The binder described here is a bundle of three helices, and the site it must cover poses a mixed problem. Much of the surface is greasy and rewards close packing, but charged and polar groups sit around and between the greasy patches, and they lose out if they are buried without a partner. A good binder has to satisfy both. The target is a lipocalin-like domain-containing protein from Cytophagales.

Nothing here has been tested at the bench: the structures, the contacts and every verdict on binding come from computation, so each is a prediction.

Target sequence: MKKLNTFFAGLMLLLLSLQVNAQTKKGVDYFEGKWKIAIPGTPLGDLKRLIILEKKDNGLSGVVKDDATGKEIAKISKVEVKDNEITIYYNANDVDAVLLLTRKDDEHVAGNLLEAYTVEGIRVKE

Starting binder sequence: DEIDKLLKKSEDLAKEAMEALKEAKKANKESSEELMEIYEELAEEFEELIKESKEVIKTEKDKKKVQKLKALIIIIDSFLEELKKELSN

Computed backbone of the complex, before any changes:
């Protein structure tokens, strides 16, 4: 009887520690992966992007794609990484774009394109 | 103001493009050549709008207006890719 209760208590402590570790992702570890970015309410309607971020050296690199076609729009020039925020720089159609993304929760980000349009993002799960 | 006019032109042209998409879908099955011709005509109008926006950027001193036009150019590119896909079936 006593060994069974100790086993369940140990299992519960193990499960709790796994949840705590999952909540501590930040910076490169949090932002790495694929993100669907929405740009709602533009003069041309609601638009979408796909951002793919990969670990490179001690930071992030990647590409910007059109979400609908999968066409590569640009290679990312630079990513500035903070614990809960990234700034993505790329050039498209001879325009230097700046995309700011801030962590909202484990699956969502929010921010802006060039301080001109609000953006929202959701993590793509594999 | 020049930027407001460009934003209005972009909105009006996007409405025209969406109406062209509706008409193409109602025709059920136009040839891919005819659909591509529609896309190319619309794309020419958007490219002129991009060119006009780039010229305004060269002389505009207000950083917020410059960023708005840069963002507009990026958004037009995304819209054109979506339009091309819709017209290609």

On the target, Leu44, Leu47, Val95, Leu113, Leu114 and Tyr117 supply much of the greasy surface, while Arg49, Asp66, Lys71, Asn93 and Asp94 supply polar and charged groups. The binder's third helix makes most of the contacts, and the first two helices add to them. Each candidate below changes the best design so far, which at first is the starting design.

### Alanine 71 to proline

What happens if alanine 71, in the middle of the binder's third helix, becomes proline? The swap is predicted to be very harmful, so the starting design remains the best so far. Ala71 packs against the target's Leu113, Leu114 and Tyr117; Pro71 keeps only the last two. Nearby, the binder's Gln67, Ile74 and Ile75 each lose a contact as well. Proline fits poorly inside a helix, which probably disturbs the whole stretch.

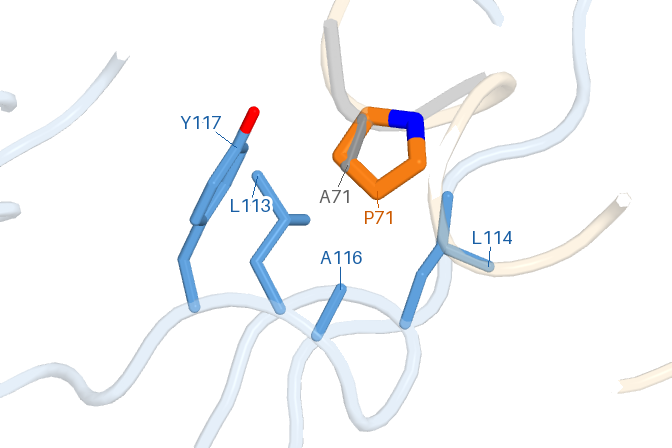
Alanine 71 to proline near the target's Leu113, Leu114, Ala116 and Tyr117, with the old side chain gray, the new one orange and the target's residues blue. Here and below, any dashes link polar atoms that lie close in one sampled model; some don't hold up in repeat predictions, and the text doesn't count them.

### Four swaps on helices two and three

Can the binder take phenylalanine 46 to methionine on helix two, together with lysine 70 to arginine, glutamate 82 to lysine and lysine 85 to proline on helix three? The set is predicted to be harmless but no improvement, and it is not carried forward. Met46 loses Phe46's packing on the target's Leu44, and Pro85 loses Lys85's hydrogen bond to the backbone of Ala68. Arg70 keeps Lys70's contact with Val95 and adds Leu114 and a hydrogen bond to the backbone of Asp96. Residue 82 stays at the margin. Gains and losses may simply offset each other.

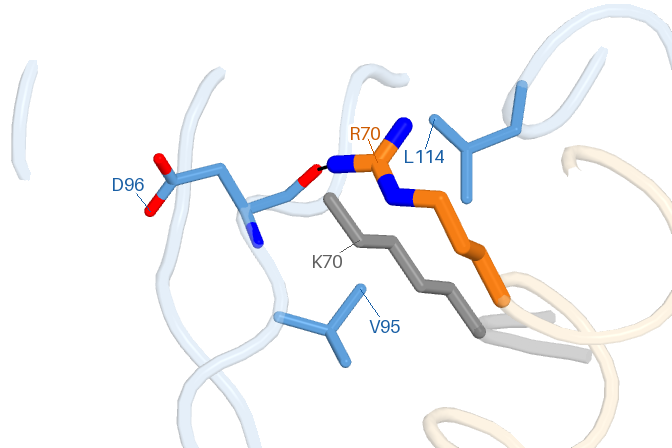
Lysine 70 to arginine beside the target's Val95, Asp96 and Leu114.

### Glutamate 11 to glutamine, glutamate 82 to glycine

Do two acids at the edge of the interface matter, one on helix one and one on helix three? In silico this candidate performs about as well as the best design so far, which stays in place. Gln11 packs on the target's Pro43, where Glu11 only grazes it. Gly82 has just a light contact with Asp66, and Glu82's contacts were also slight. With so little touching the target at either position, a small effect is unsurprising.

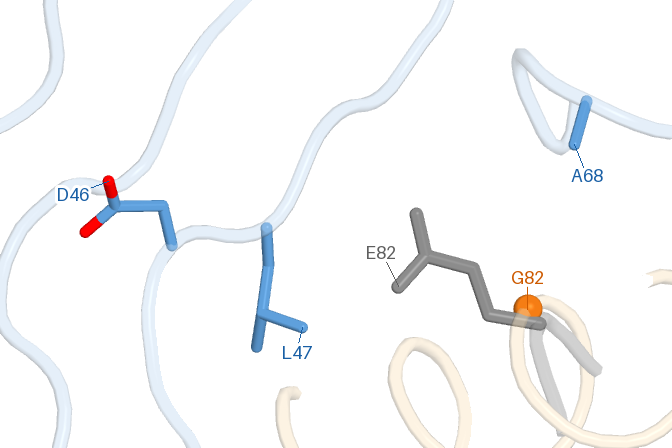
Glutamate 82 to glycine near the target's Asp46, Leu47 and Ala68.

### Isoleucine 75 to leucine

Does it matter how a greasy side chain branches at position 75, at the center of helix three's contact face? This single swap outperforms the best design so far in silico and is carried forward. Ile75 packs on the target's Thr42, Leu44, Leu47 and Tyr117. Leu75 keeps Thr42 and Leu47, and trades the other two for Ile39 and Leu113. The two side chains are equal in size, so the likely difference is shape.

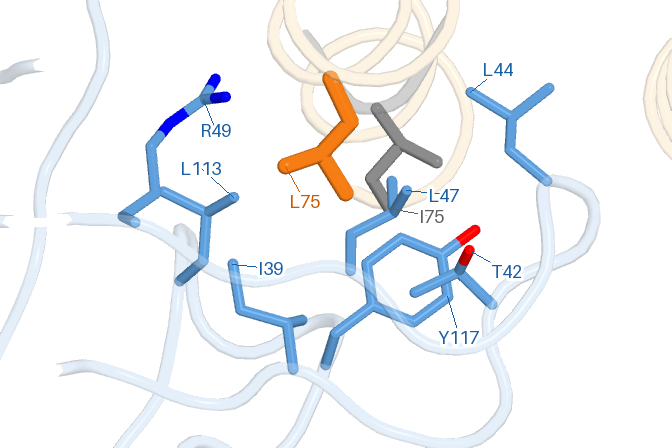
Isoleucine 75 to leucine among the target's Ile39, Thr42, Leu44, Leu47, Arg49, Leu113 and Tyr117.

### Four swaps on helices one and three

What follows from glutamate 11 to aspartate on helix one, with lysine 68 to valine, lysine 70 to proline and glutamate 81 to histidine on helix three? The combination is predicted to be very harmful and is dropped. Asp11 loses its packing on the target's Pro43, while Val68 gains packing on Tyr117. Pro70 still reaches Val95. His81 gives up Glu81's salt bridge with Lys71, though it keeps a hydrogen bond there. The proline within the helix is a plausible culprit, but the set cannot prove it.

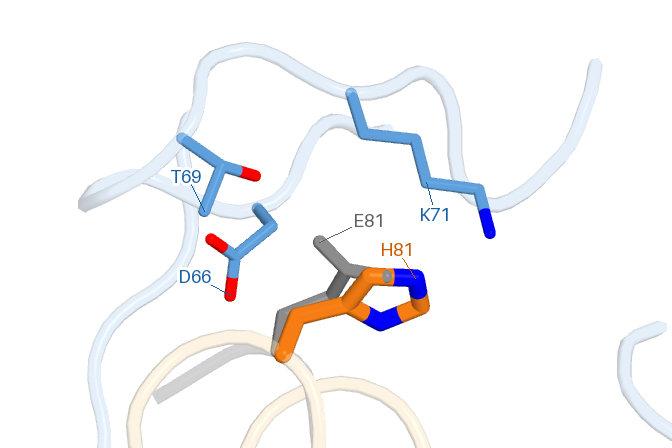
Glutamate 81 to histidine near the target's Asp66, Thr69 and Lys71.

### Phenylalanine 46 to tyrosine, aspartate 77 to asparagine

Can helix two take a hydroxyl at position 46 while helix three gives up a charge at position 77? This pair underperforms the best design so far by a wide margin in silico, and is not kept. Yet Tyr46 packs on the target's Leu44 more firmly than Phe46 does, and Asn77 retains Asp77's hydrogen bond to Asn93. Elsewhere, the binder's Glu81 loses contacts with Asp66 and Thr69. These contacts do not explain so large a drop, nor say which swap causes it.

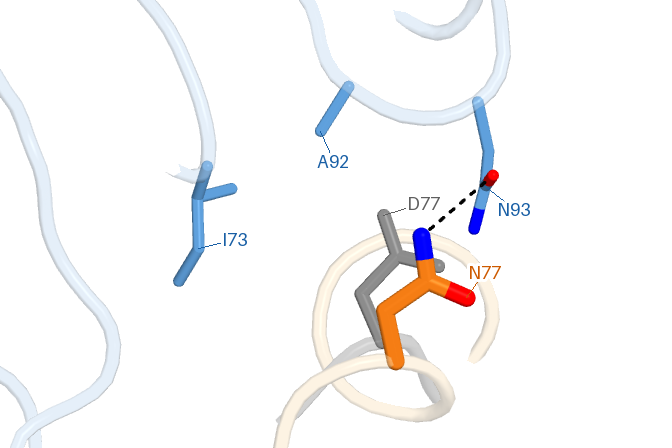
Aspartate 77 to asparagine near the target's Ile73, Ala92 and Asn93.

### Two swaps on helix one, two on helix three

How does the binder fare with serine 10 to phenylalanine and glutamate 11 to isoleucine on helix one, plus isoleucine 73 to serine and isoleucine 74 to histidine on helix three? Badly: the candidate is predicted to be very harmful, and the best design so far is unchanged. Before the swaps, Ile73 packs on the target's Asn93 and Val95, and Ile74 on Tyr90, Val95, Ala97 and Leu114. The model gives no trustworthy placement for the new side chains, so their contacts cannot be read. Putting polar groups at two greasy positions is a likely contributor.

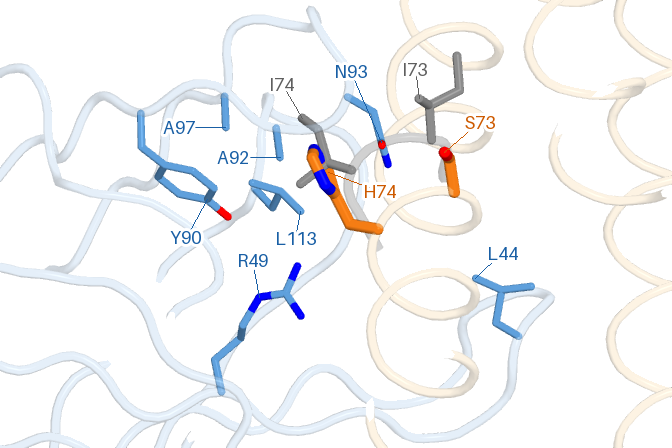
Isoleucine 73 to serine and isoleucine 74 to histidine, laid onto the earlier design's pose, near the target's Leu44, Arg49, Tyr90, Ala92, Asn93, Ala97 and Leu113.

### Larger side chains at 14 and 71, with changes at 10 and 76

Is there room for alanine 14 to phenylalanine and alanine 71 to methionine, alongside serine 10 to alanine and isoleucine 76 to histidine? The group is predicted to be very harmful and goes no further. Phe14 adds the target's Pro43 to Ala14's contact with Leu44. Met71 keeps Leu113 and Tyr117 but loses Leu114, and His76 leaves Leu44 for a faint touch on Asn93. Ala10 loses Ser10's light contacts. Crowding from the larger side chains is possible, though no single swap can be blamed.

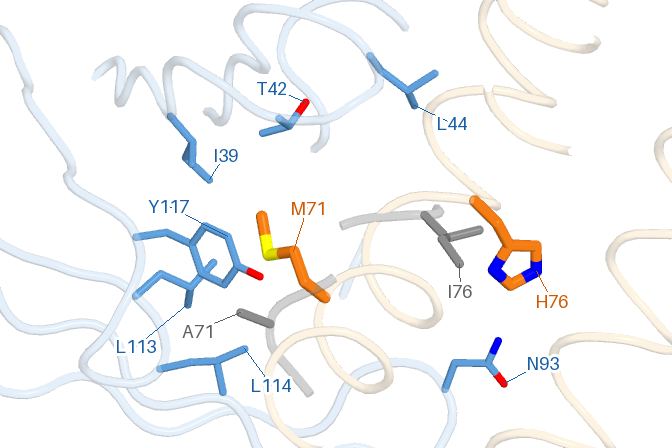
Alanine 71 to methionine and isoleucine 76 to histidine near the target's Ile39, Thr42, Leu44, Asn93, Leu113, Leu114 and Tyr117.

### Four swaps along helix three

Will helix three accept glutamine 67 to lysine, leucine 72 to lysine, isoleucine 74 to alanine and phenylalanine 79 to leucine? Not according to the model, which predicts this candidate to be very harmful; it is set aside. In the best design so far, Gln67 packs on the target's Leu114, Leu72 on Pro43 and Leu44, Ile74 on Tyr90, Val95, Ala97 and Leu114, and Phe79 on Leu44. The new side chains have no reliable placement. Lost greasy bulk and added charge may both contribute.

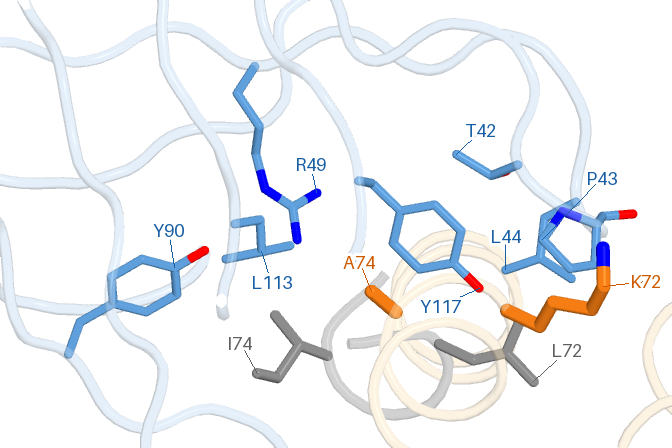
Leucine 72 to lysine and isoleucine 74 to alanine, laid onto the earlier design's pose, near the target's Thr42, Pro43, Leu44, Arg49, Tyr90, Leu113 and Tyr117.

### Phenylalanine 46 to tyrosine, alone

What does this helix-two swap do without a change at position 77? By itself it is predicted to be very harmful, so the best design so far stands. As before, Tyr46 packs on the target's Leu44, which Phe46 only brushes, and the binder's Glu81 loses its contacts with Asp66 and Thr69. The added hydroxyl may be poorly accommodated, but the contacts do not show why the loss is so large.

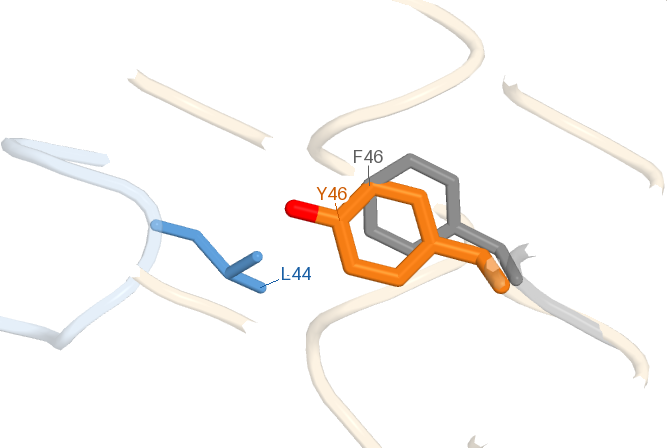
Phenylalanine 46 to tyrosine beside the target's Leu44.

### Four swaps across all three helices

What if serine 10 becomes isoleucine, alanine 14 asparagine, lysine 54 arginine and leucine 75 serine? Together they underperform the best design so far in silico, and none is kept. Ile10 gains packing on the target's Pro43 and Leu44, and Asn14 keeps Leu44. Arg54 holds the hydrogen bond to Asn93's backbone but loses Lys54's salt bridge with Asp94. Ser75 gives up all of Leu75's packing, on Ile39, Thr42, Leu47 and Leu113, for one hydrogen bond to Arg49. That exchange looks costly, though the other swaps may share the blame.

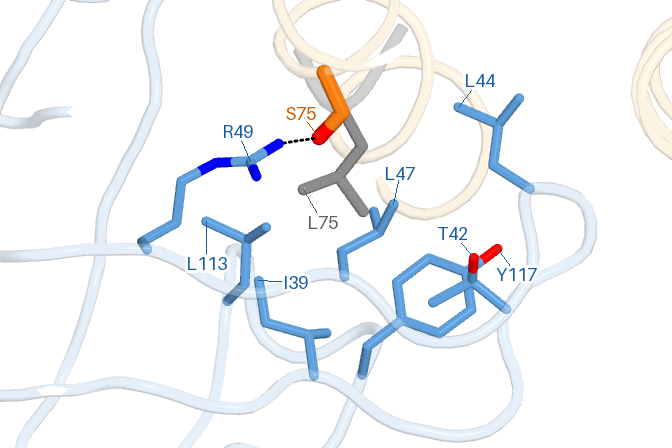
Leucine 75 to serine among the target's Ile39, Thr42, Leu44, Leu47, Arg49, Leu113 and Tyr117.

### Isoleucine 50 to alanine, lysine 85 to aspartate

Can helix two be trimmed while the charge near the end of helix three is reversed? The pair is predicted to be helpful and becomes the best design so far. Ala50 touches the target's Asn93 as lightly as Ile50 does. Asp85 loses Lys85's hydrogen bond to the backbone of Ala68 and only grazes Thr69. Elsewhere, the binder's Ala14 gains Pro43, Met18 gains Leu44, and Lys54 swaps its salt bridge with Asp94 for a hydrogen bond to Asn93. The contacts do not clearly explain the gain or divide the credit.

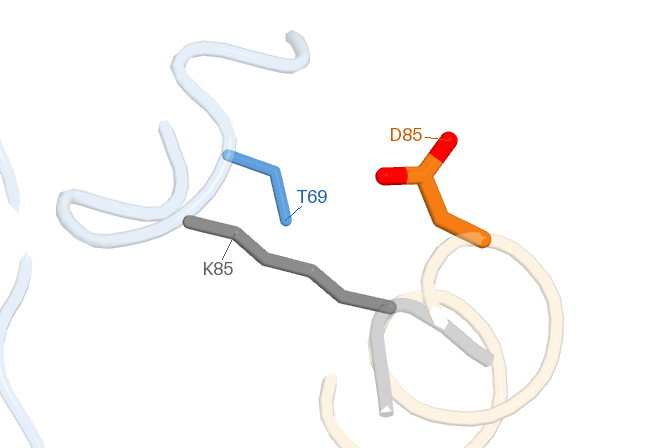
Lysine 85 to aspartate near the target's Thr69, with the old binder laid onto the new pose.

### Isoleucine 73 to alanine, isoleucine 76 to valine

How much greasy bulk can helix three give up at these two positions? The pair is predicted to be very harmful, and the best design so far holds. Ile73 packs on the target's Val95, whereas Ala73 has no lasting contact. Val76 touches Leu44 as faintly as Ile76 does. The binder's Lys54 also loses its hydrogen bonds to Asn93 while regaining a salt bridge with Asp94. The missing bulk at 73 is the more visible loss, but the two swaps are not separated.

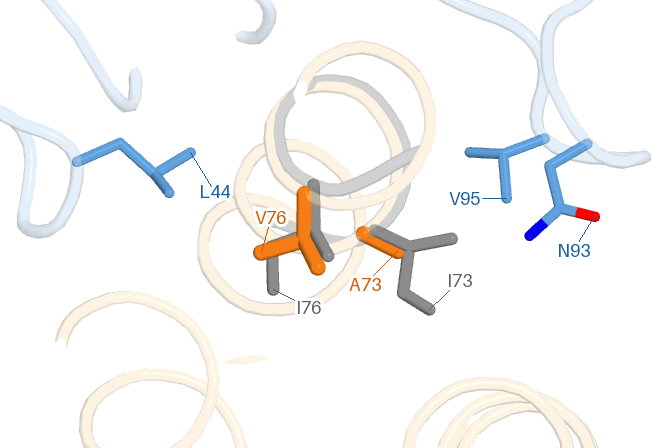
Isoleucine 73 to alanine and isoleucine 76 to valine near the target's Leu44, Asn93 and Val95.

### Isoleucine 74 to valine

Is a slightly smaller greasy side chain enough at position 74 of helix three? The swap is predicted to be harmless, with no gain to carry forward. Val74 packs on the same target residues as Ile74: Tyr90, Ala92, Val95 and Ala97. It stays branched and greasy, which probably explains the small effect.

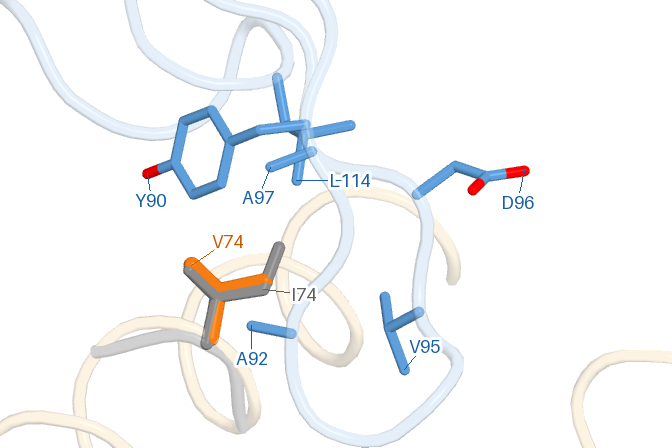
Isoleucine 74 to valine near the target's Tyr90, Ala92, Val95, Asp96, Ala97 and Leu114.

### Four more positions on helix three

What do alanine 71 to isoleucine, leucine 75 to asparagine, phenylalanine 79 to methionine and glutamate 82 to isoleucine do together? They are predicted to be very harmful, and the design is left as it was. Ile71 gains packing on the target's Thr42 and Leu113. Asn75 keeps Leu47 and gains a hydrogen bond to Arg49, but loses Thr42, Leu113 and Tyr117. Met79 keeps Leu44 and loses Leu47, while Ile82 packs on the charged Asp66. Placing a polar group at 75 probably hurts, though it is not tested alone here.

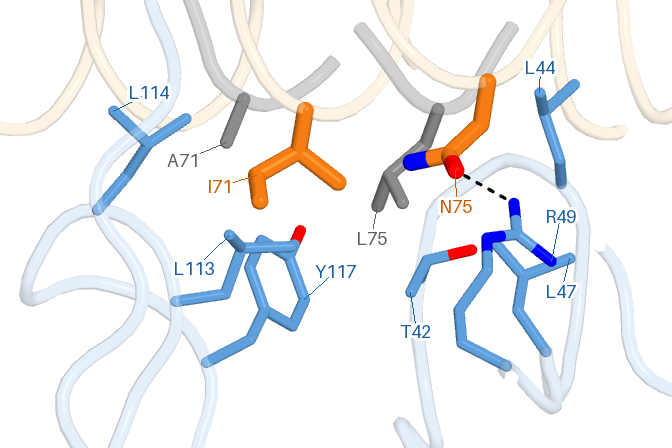
Alanine 71 to isoleucine and leucine 75 to asparagine near the target's Thr42, Leu44, Leu47, Arg49, Leu113, Leu114 and Tyr117.

### Two asparagines, a leucine and a tyrosine

Does helix three benefit from glutamine 67 to asparagine, leucine 72 to asparagine, isoleucine 76 to leucine and phenylalanine 79 to tyrosine? This candidate outperforms the best design so far in silico and replaces it. Asn67 still packs on the target's Leu114 and adds a hydrogen bond to its backbone. Asn72 gives up Leu72's packing on Pro43 for a hydrogen bond to Tyr117. Leu76 packs on Leu44, which Ile76 barely reaches, and Tyr79 keeps Phe79's contacts with Leu44 and Leu47. New polar partners with little packing lost may explain the gain, which belongs to the set.

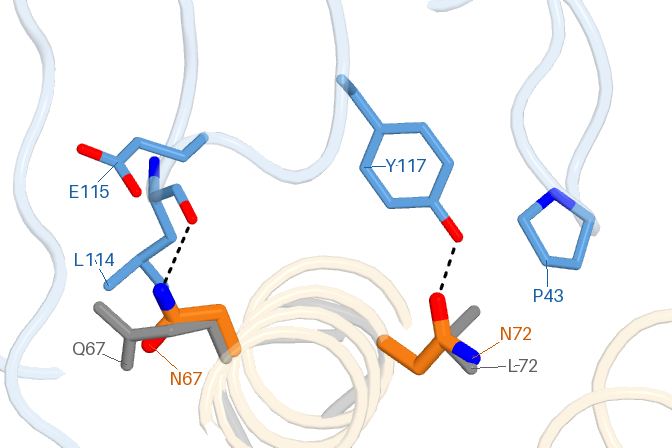
Glutamine 67 to asparagine and leucine 72 to asparagine near the target's Pro43, Leu114, Glu115 and Tyr117.

### Glutamate 47 to glutamine

Does helix two need the negative charge at position 47? Removing it is predicted to be harmless, and no better, so the design does not change. Glu47 forms a hydrogen bond to the target's Asn93; Gln47 only grazes that residue. This one bond seems to carry little weight in the prediction.

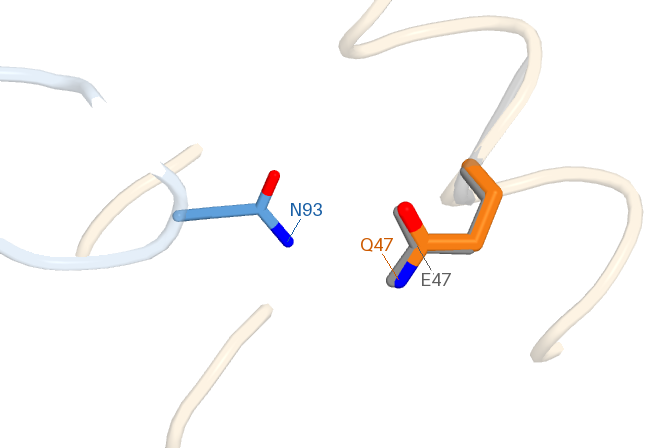
Glutamate 47 to glutamine beside the target's Asn93.

### What this target wants from a binder

The overall best is the design with leucine 75, alanine 50, aspartate 85, asparagines 67 and 72, leucine 76 and tyrosine 79. It is predicted to be far better than the starting design.

Final binder sequence: DEIDKLLKKSEDLAKEAMEALKEAKKANKESSEELMEIYEELAEEFEELAKESKEVIKTEKDKKKVNKLKANIILLDSYLEELKDELSN

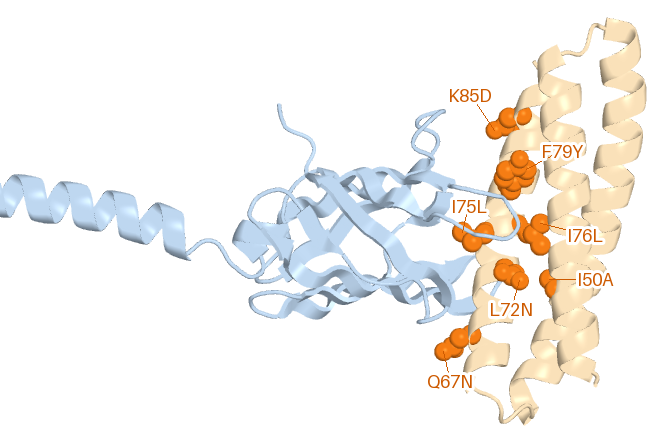
The whole final complex, with the target pale blue, the binder pale orange and the side chains that differ from the start shown as orange spheres.

The predictions favor a third helix with a greasy core. Position 75 carries much of it: leucine beats isoleucine there on its own, while serine and asparagine appear only in losing sets. Position 74 takes isoleucine or valine, packing around the target's Tyr90, Ala92, Val95 and Ala97. Isoleucine is the safe choice at 73, and leucine at 76 comes with a winning set. At 71, keep the small alanine: proline is very harmful alone, and methionine and isoleucine occur only in losing sets.

Around that core, the predictions favor polar side chains that find partners. Asparagines at 67 and 72 reach the target's Leu114 backbone and Tyr117, and tyrosine at 79 keeps its packing on Leu44 and Leu47, though all three arrive together. Lys54 bonds to Asn93, and in the final model Asp85 forms a salt bridge with Lys71.

Avoid proline in the middle of helix three, and avoid tyrosine at 46, which is predicted to be very harmful even though its contacts look sound. That last case carries a wider lesson: a contact gained in a model does not guarantee a better prediction.